Interviewer: What is the target, and where does the binder sit?

Designer: It is nucleoside 2-deoxyribosyltransferase from Desulfovibrio. A 64-residue minibinder lays two helices against a site formed mainly by helices and loops. Every structure and binding verdict here comes from computation, not measurement.

Interviewer: The target sequence is: MNAIPANTDQLTVYTVASYRHLHAVRLFQAQLRLLPGVRVLDWTWAAAPLGLPVNERRQWMNAGKSCAMAEFCETSCGQADLMVYLGDSGKDTAVQIGMAKAIGTPILGIAGPLEEPGLMLHSAVAEWVPGPFEAIGRIKRMARCRLHGEADQDCRSCRAERSCTMATNSI

The starting binder is: MSKEEMIKVLKEAIGDLLNTAKNTLDDIDDDDSDEEKLEKIEKMLKLLKYGISQMIKFYEENNQ

The two are predicted to dock like this:
Amino acid sequence: MNAIPANTDQLTVYTVASYRHLHAVRLFQAQLRLLPGVRVLDWTWAAAPLGLPVNERRQWMNAGKSCAMAEFCETSCGQADLMVYLGDSGKDTAVQIGMAKAIGTPILGIAGPLEEPGLMLHSAVAEWVPGPFEAIGRIKRMARCRLHGEADQDCRSCRAERSCTMATNSI
Amino acid sequence: MSKEEMIKVLKEAIGDLLNTAKNTLDDIDDDDSDEEKLEKIEKMLKLLKYGISQMIKFYEENNQ
């Protein structure tokens, strides 16, 4: 009874986090890449150089590479089938969450040790899971449903519903 | 995951976590109150504890 047709071959996942969580993003994306049917939009290959003096950081932010990075992140908010938020948020992460919410991209939140969501963040994140491995499990089921063309109650298209877990009891 | 890939990812993640801890320590301002300084230290310790825990979990899940 798997009536949800696959609109694409892959579930495209875009992960956002503060740079303080860069380690967690790298680990998480490495796990995602093992999943059949998952495509990762990866910003970490162009991550800002850490430890720059303030004046050099400002110069870096104004450079053409940084403008291209900002465009990639903006585009990714809308192109992803699912945004994963690794909490807690910094300023740039909050902006991207706002873009994804406005566009209608579903957001799965992983609470970090410092996570204290305000009203807008609470409203934007469709579902919270306790950790990255629980998120991997959730995404694995979403991707499996897409690969098999199944429209089961566990995973409807995250883009067509608030999330596949919001309405279906699929988690 | 191959052992080679696992080693690469873990080395990068450890390096990133160490940089996060250093940046958090550098964010403690001499002008902060003692309470503010201790709060920043506590946040750093929570981040380190959680980050190390996630790396250990990653190792265990992928070294089977």
């Amino acid at each position: 009874m798997n009536a949800i047709p696959a609109n694409t071959d892959q579930l495209t996942v875009y992960t956002v986090a503060s740079y303080r969580h860069l380690h967690a993003v790298r680990l998480f994306q490495a796990q995602l890449r093992l999943l059949p049917g998952v495509r990762v939009l990866d910003w970490t290959w162009a991550a800002a150089p850490l430890g720059l003096p303030v004046n050099e950081r400002r110069q870096w932010m104004n450079a053409g590479k940084s403008c291209a990075m900002a465009e990639f992140c903006e585009t990714s908010c809308g192109q992803a089938d699912l945004m994963v938020y690794l909490g807690d948020s910094g300023k740039d992460t909050a902006v991207q969450i706002g873009m994804a919410k406005a566009i209608g991209t579903p957001i799965l939140g992983i609470a970090g040790p410092l996570e204290e969501p305000g009203l807008m963040l609470h409203s934007a994140v469709a579902e919270w899971v306790p950790g990255p491995f629980e998120a991997i499990g959730r995404i694995k089921r979403m991707a499996r449903c897409r690969l098999h063309g199944e429209a089961d109650q566990d995973c409807r298209s995250c883009r067509a519903e608030r999330s596949c877990t919001m309405a279906t009891n699929s988690i | 995951m191959s052992k080679e890939e696992m080693i690469k990812v873990l080395k990068e993640a450890i390096g990133d976590l160490l940089n996060t801890a250093k940046n958090t320590l550098d964010d403690i301002d001499d002008d902060d109150s003692d309470e503010e300084k201790l709060e920043k230290i506590e946040k750093m310790l929570k981040l380190l504890k959680y980050g190390i825990s996630q790396m250990i979990k990653f190792y265990e899940e992928n070294n089977q």

I'm worried the binder mutations M55L and E61K might wreck binding. Should I be?

Designer: No, predicted binding stays about the same. Leucine 55 touches target L27 where methionine touched H23, and position 61 rests on target F133 with either charge. The starting design remains the parent, meaning the best so far, which only an improvement replaces.

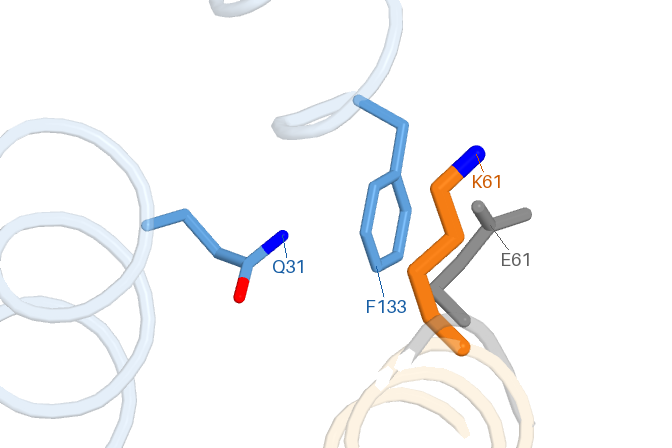
E61K near target Q31 and F133, with the old side chain gray, the new one orange and target residues blue. Dashes in these pictures mark polar contacts in a single prediction; the discussion ignores those that don't recur across predictions.

Interviewer: Say what A21I with Y50W does to the interaction.

Designer: It greatly tightens the predicted interaction, and this design becomes the parent. Tyrosine 50 meets only target P113, while tryptophan also reaches H23, A24, L86 and P132. Position 21 has no stable target contact either way. The larger ring plausibly fills a hollow, though the two mutations aren't separated here.

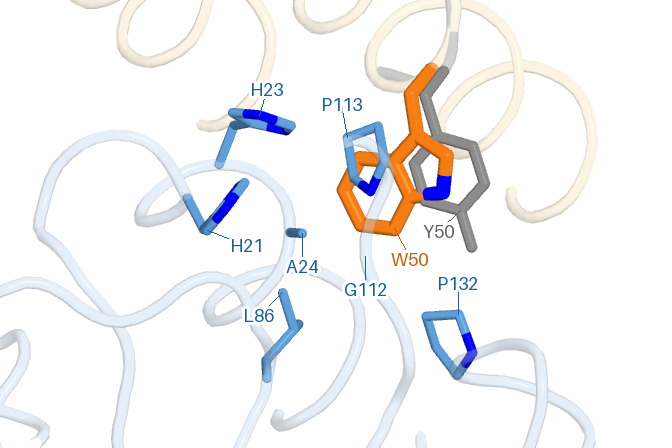
Y50W among target H23, A24, L86, P113 and P132.

Interviewer: Would V9K with W50F strengthen the grip?

Designer: No, the predicted grip is far weaker. In the parent, V9 lies against target L27 and A30, and W50 fills its hollow. The variant can't be placed reliably, so contacts can't explain the loss.

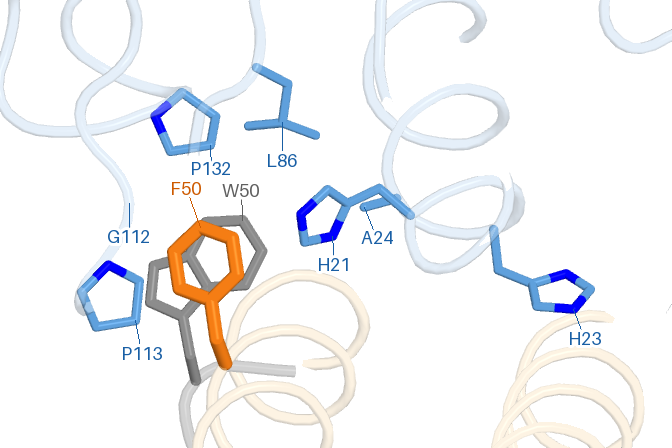
W50F with target H23, A24, L86, P113 and P132.

Interviewer: Is T20W with F58M predicted to improve on the parent?

Designer: No, it's a large step backward. Tryptophan 20 still touches target R20 but lacks threonine's hydrogen bond to its backbone. Methionine 58 keeps target L27 and Q31 but loses A30. Either loss could matter.

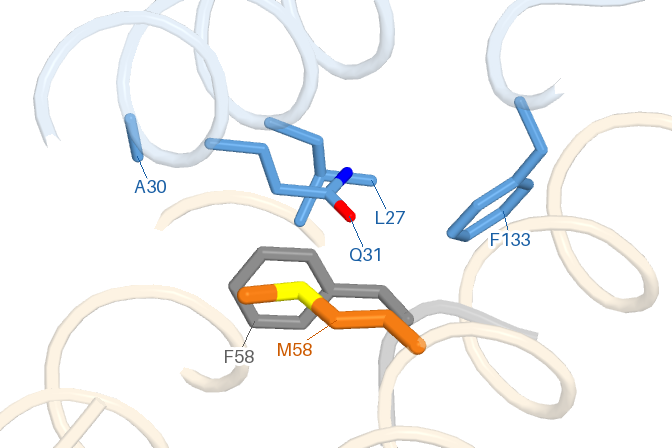
F58M beside target L27, A30, Q31 and F133.

Interviewer: Should I worry about Q54N with M55L?

Designer: No, they should enhance binding, and both carry forward into the new parent. The shorter amide at 54 keeps target P132 and adds a hydrogen bond to H23. Leucine 55 settles against target L27, which methionine only grazed. Binder W50 also gains target H21 and G112, and binder F58 gains target F133, suggesting a snugger fit overall.

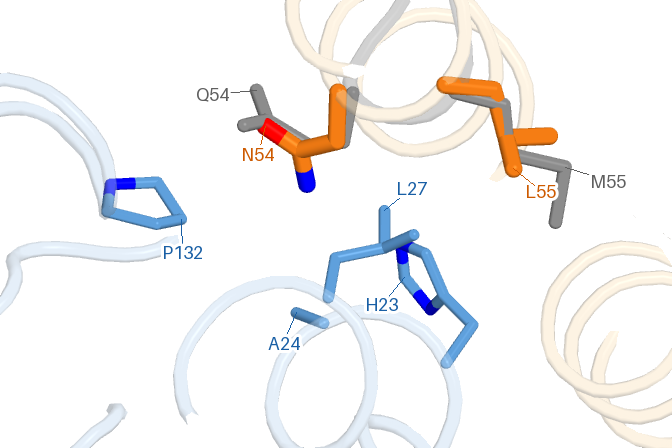
Q54N and M55L with target H23, A24, L27 and P132.

Interviewer: What do A13H and N62H do to the interaction?

Designer: They loosen it sharply in the prediction. Position 13 trades target H23 for R26 while keeping L27, and position 62 loses its hydrogen bond to target Q31. Histidine may be too bulky where alanine fits.

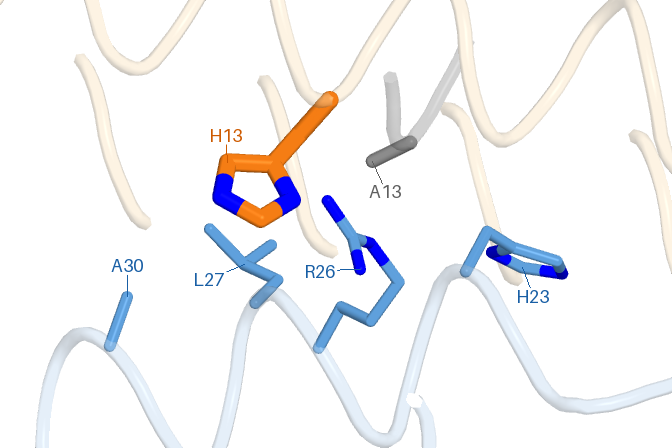
A13H near target H23, R26, L27 and A30.

Interviewer: Would D16V with E61K give a firmer hold?

Designer: No, the modelled hold weakens. Valine 16 still meets target L22 and H23 but can't form aspartate's salt bridge to R26. Lysine 61 sits more closely against target Q31 and F133, apparently without compensating.

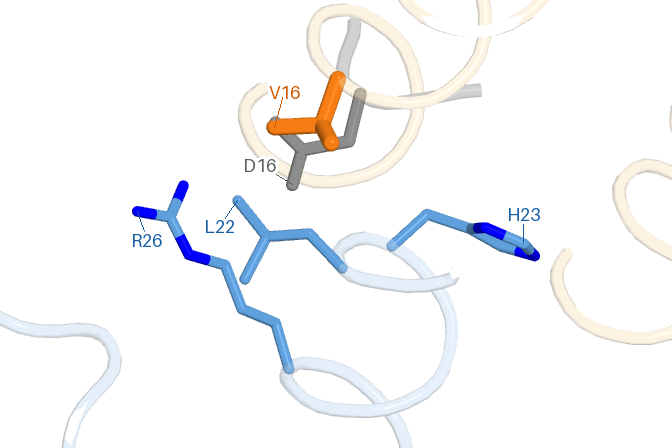
D16V beside target L22, H23 and R26.

Interviewer: Does L17F with F58L beat the parent?

Designer: No, it's predicted to fall far behind. Position 17 keeps target H23, but leucine 58 no longer reaches target A30. Binder W50 also loses target H21, H23 and A24 while gaining I110, so the disturbance seems to spread.

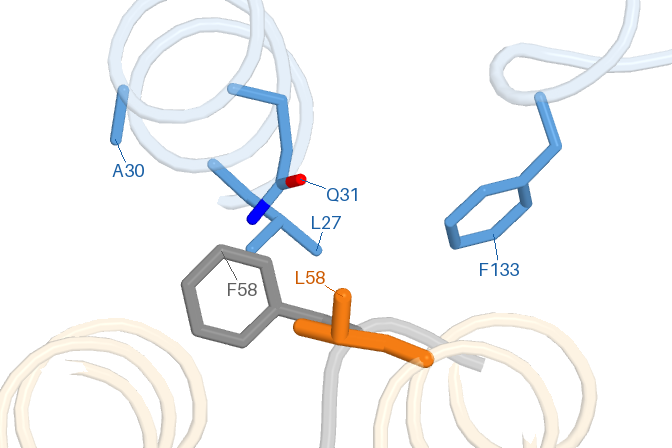
F58L with target L27, A30, Q31 and F133.

Interviewer: I'm worried W50Y with L55I might hurt binding. Should I be?

Designer: Yes, binding is predicted to worsen. Of tryptophan's broad contacts, tyrosine retains only target P113, and isoleucine 55 merely brushes target L27. This fits the idea that the hollow needs the larger ring, although both mutations reduce packing.

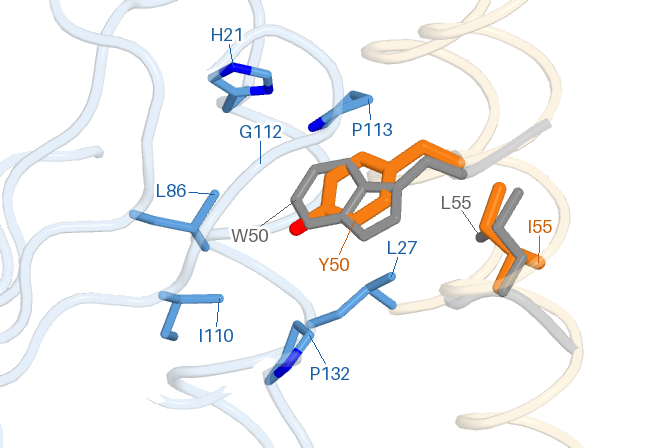
W50Y and L55I among target H21, L27, L86, P113 and P132.

Interviewer: Say what A13H with K43L does.

Designer: It greatly loosens the computed interaction. The parent's A13 nestles against target H23 and L27, and its K43 against target L114. No dependable arrangement emerges for the variant, leaving the cause open.

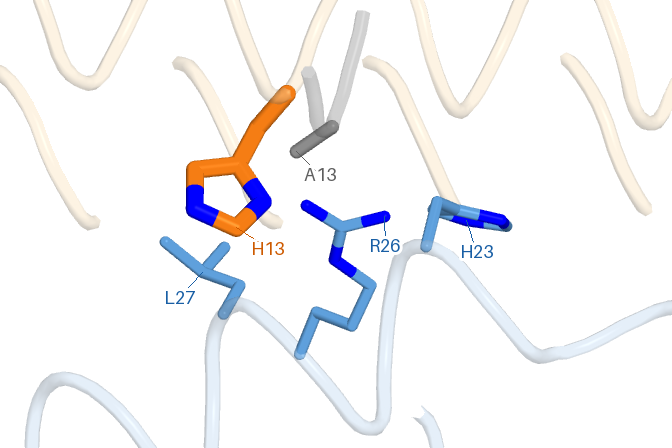
A13H with target H23, R26 and L27.

Interviewer: Would M1R with L47R strengthen the grip?

Designer: No, the predicted grip weakens. Arginine 1 adds hydrogen bonds to target Q31 and the A30 backbone. Arginine 47 keeps target L114 and forms a salt bridge with target D88, but approaches the target's positive R20. That repulsion may outweigh the new bonds.

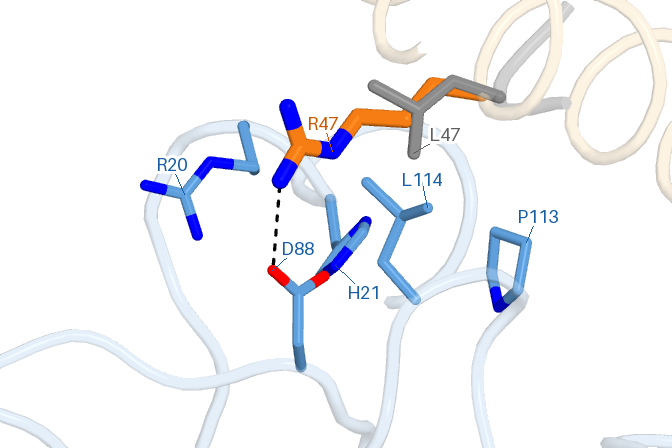
L47R near target R20, D88 and L114.

Interviewer: Is M1L with F58I an improvement?

Designer: No, it's a large predicted setback. Both positions let go of target A30, and binder N62 loses its hydrogen bond to target Q31. These branched side chains probably lack the reach of those they replace.

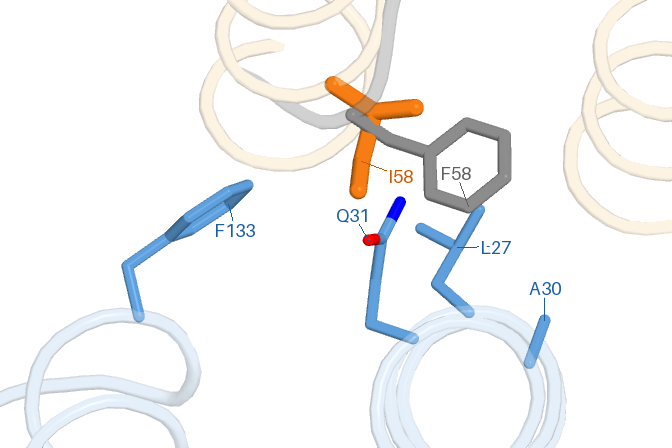
F58I beside target L27, A30, Q31 and F133.

Interviewer: Could W50Q with F58Q wreck binding?

Designer: Yes, binding is expected to be far worse. Glutamine 50 only skims target P132. Glutamine 58 hydrogen-bonds to target Q31 but leaves L27, A30 and F133, and the binder shifts position. Polar amides seem poor substitutes for rings on these largely nonpolar patches.

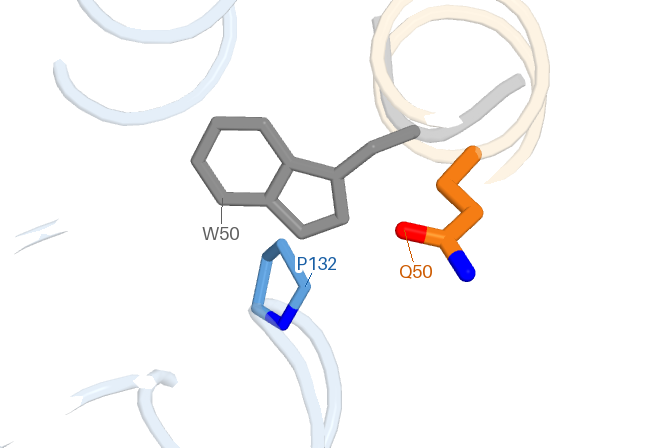
W50Q near target P132, with the old binder laid onto the new pose.

Interviewer: What happens to the interaction with V9M and L17D?

Designer: It's modelled as much looser. Methionine 9 extends beyond target A30 to R26 and L27, but aspartate 17 gives up leucine's contact with target H23. Binder D16 gains hydrogen bonds to that histidine while losing its salt bridge with target R26. Added bulk or charge may unseat the first helix.

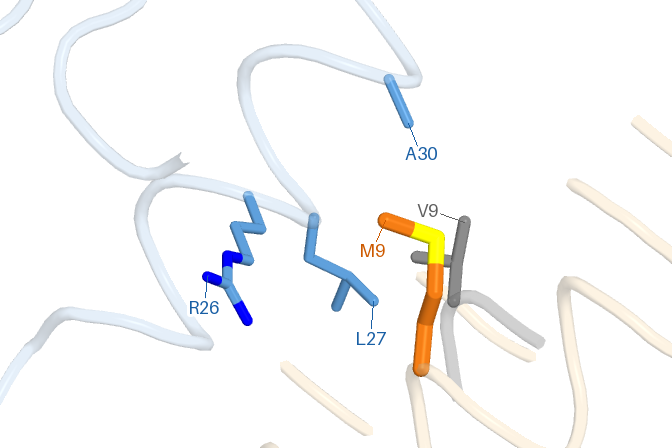
V9M with target R26, L27 and A30.

Interviewer: Would L17A with F58I hold the target more firmly?

Designer: No, the predicted hold is far weaker. Alanine 17 still touches target H23, but isoleucine 58 loses target A30 and F133. Binder T20 also drops its hydrogen bond to the target backbone. Smaller side chains may leave the interface poorly supported.

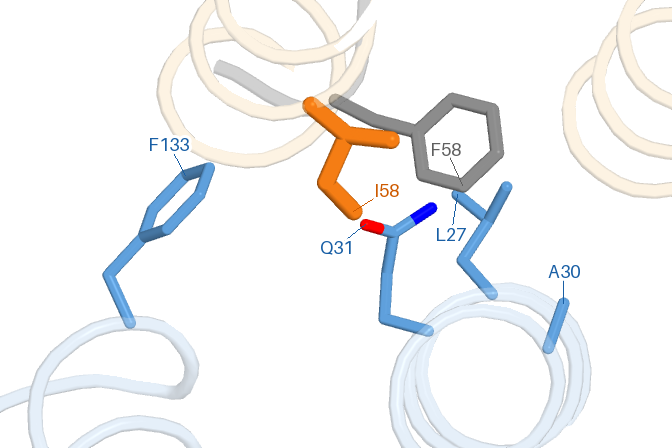
F58I near target L27, A30, Q31 and F133.

Interviewer: Is D16W with F58V predicted to surpass the parent?

Designer: No, it's a long step backward. Tryptophan 16 reaches target L50 but forfeits the salt bridge to R26, and valine 58 keeps only target L27. Binder T20 and N54 lose their hydrogen bonds to the target too. Bulk at one spot apparently can't repay these losses.

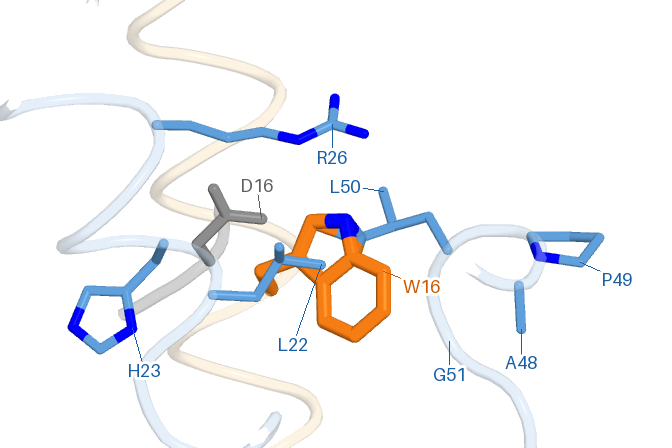
D16W among target L22, H23, R26 and L50.

Interviewer: Should E12D with K43H worry me?

Designer: No, they seem to leave predicted binding alone, so the parent stays. Either acid at 12 only grazes target R26, and histidine 43 leans on target L114 as lysine does.

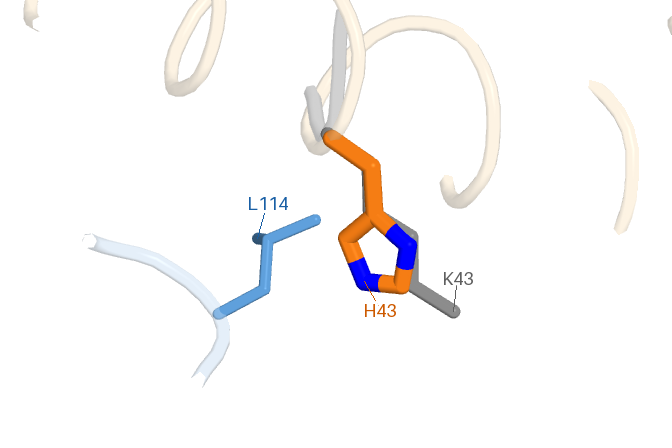
K43H beside target L114.

Interviewer: Say what D16L with N62S does to the interaction.

Designer: It loosens the predicted interaction. Serine 62 preserves the hydrogen bond to target Q31. Leucine 16 touches target L22, H23 and R26 but can't pair with the arginine's charge. Binder E12 takes over that salt bridge, apparently without making up the difference.

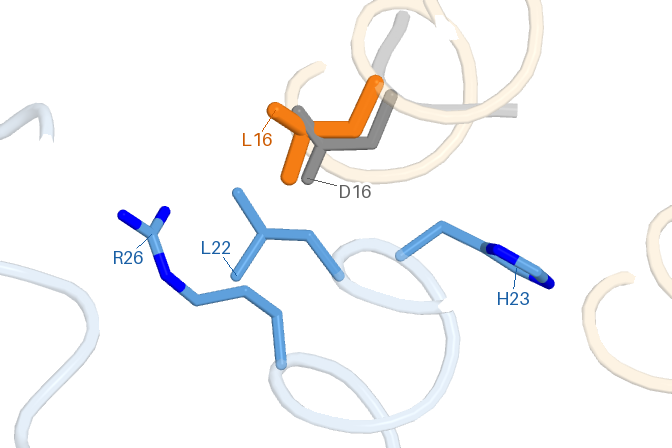
D16L with target L22, H23 and R26.

Interviewer: Which design comes out best overall?

Designer: The one carrying A21I, Y50W, Q54N and M55L. Its interface is confidently modelled, and it is predicted to bind far better than the start.

Its sequence is: MSKEEMIKVLKEAIGDLLNTIKNTLDDIDDDDSDEEKLEKIEKMLKLLKWGISNLIKFYEENNQ

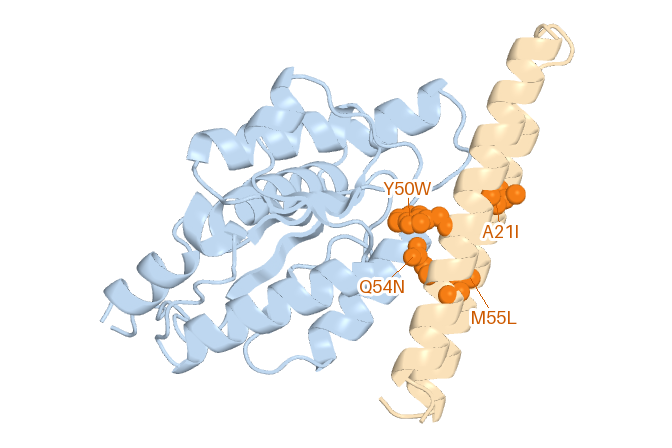
The whole final complex, with the target pale blue, the binder pale orange and side chains that differ from the start as orange spheres.

Interviewer: What does this target want from a binder?

Designer: Mutations come in pairs here, so individual roles are inferred. The predictions favor two aromatic anchors on the binder's second helix: tryptophan at 50, among target H23, A24, L86, P113 and P132, and phenylalanine at 58, across target L27, A30, Q31 and F133. Every design replacing either fares worse. Between them, they favor asparagine at 54 bonding to target H23, together with leucine at 55 against target L27.

On the first helix, they favor compact nonpolar residues at 9 and 13, aspartate at 16 for target R26, leucine at 17 for target H23, and threonine at 20 for the backbone of target R20. Binder positions 12, 43 and 61 look more tolerant.

They argue against shrinking the anchors, crowding position 13, removing the charge at 16, adding charge at 9 or 17, or placing a positive side chain beside target R20.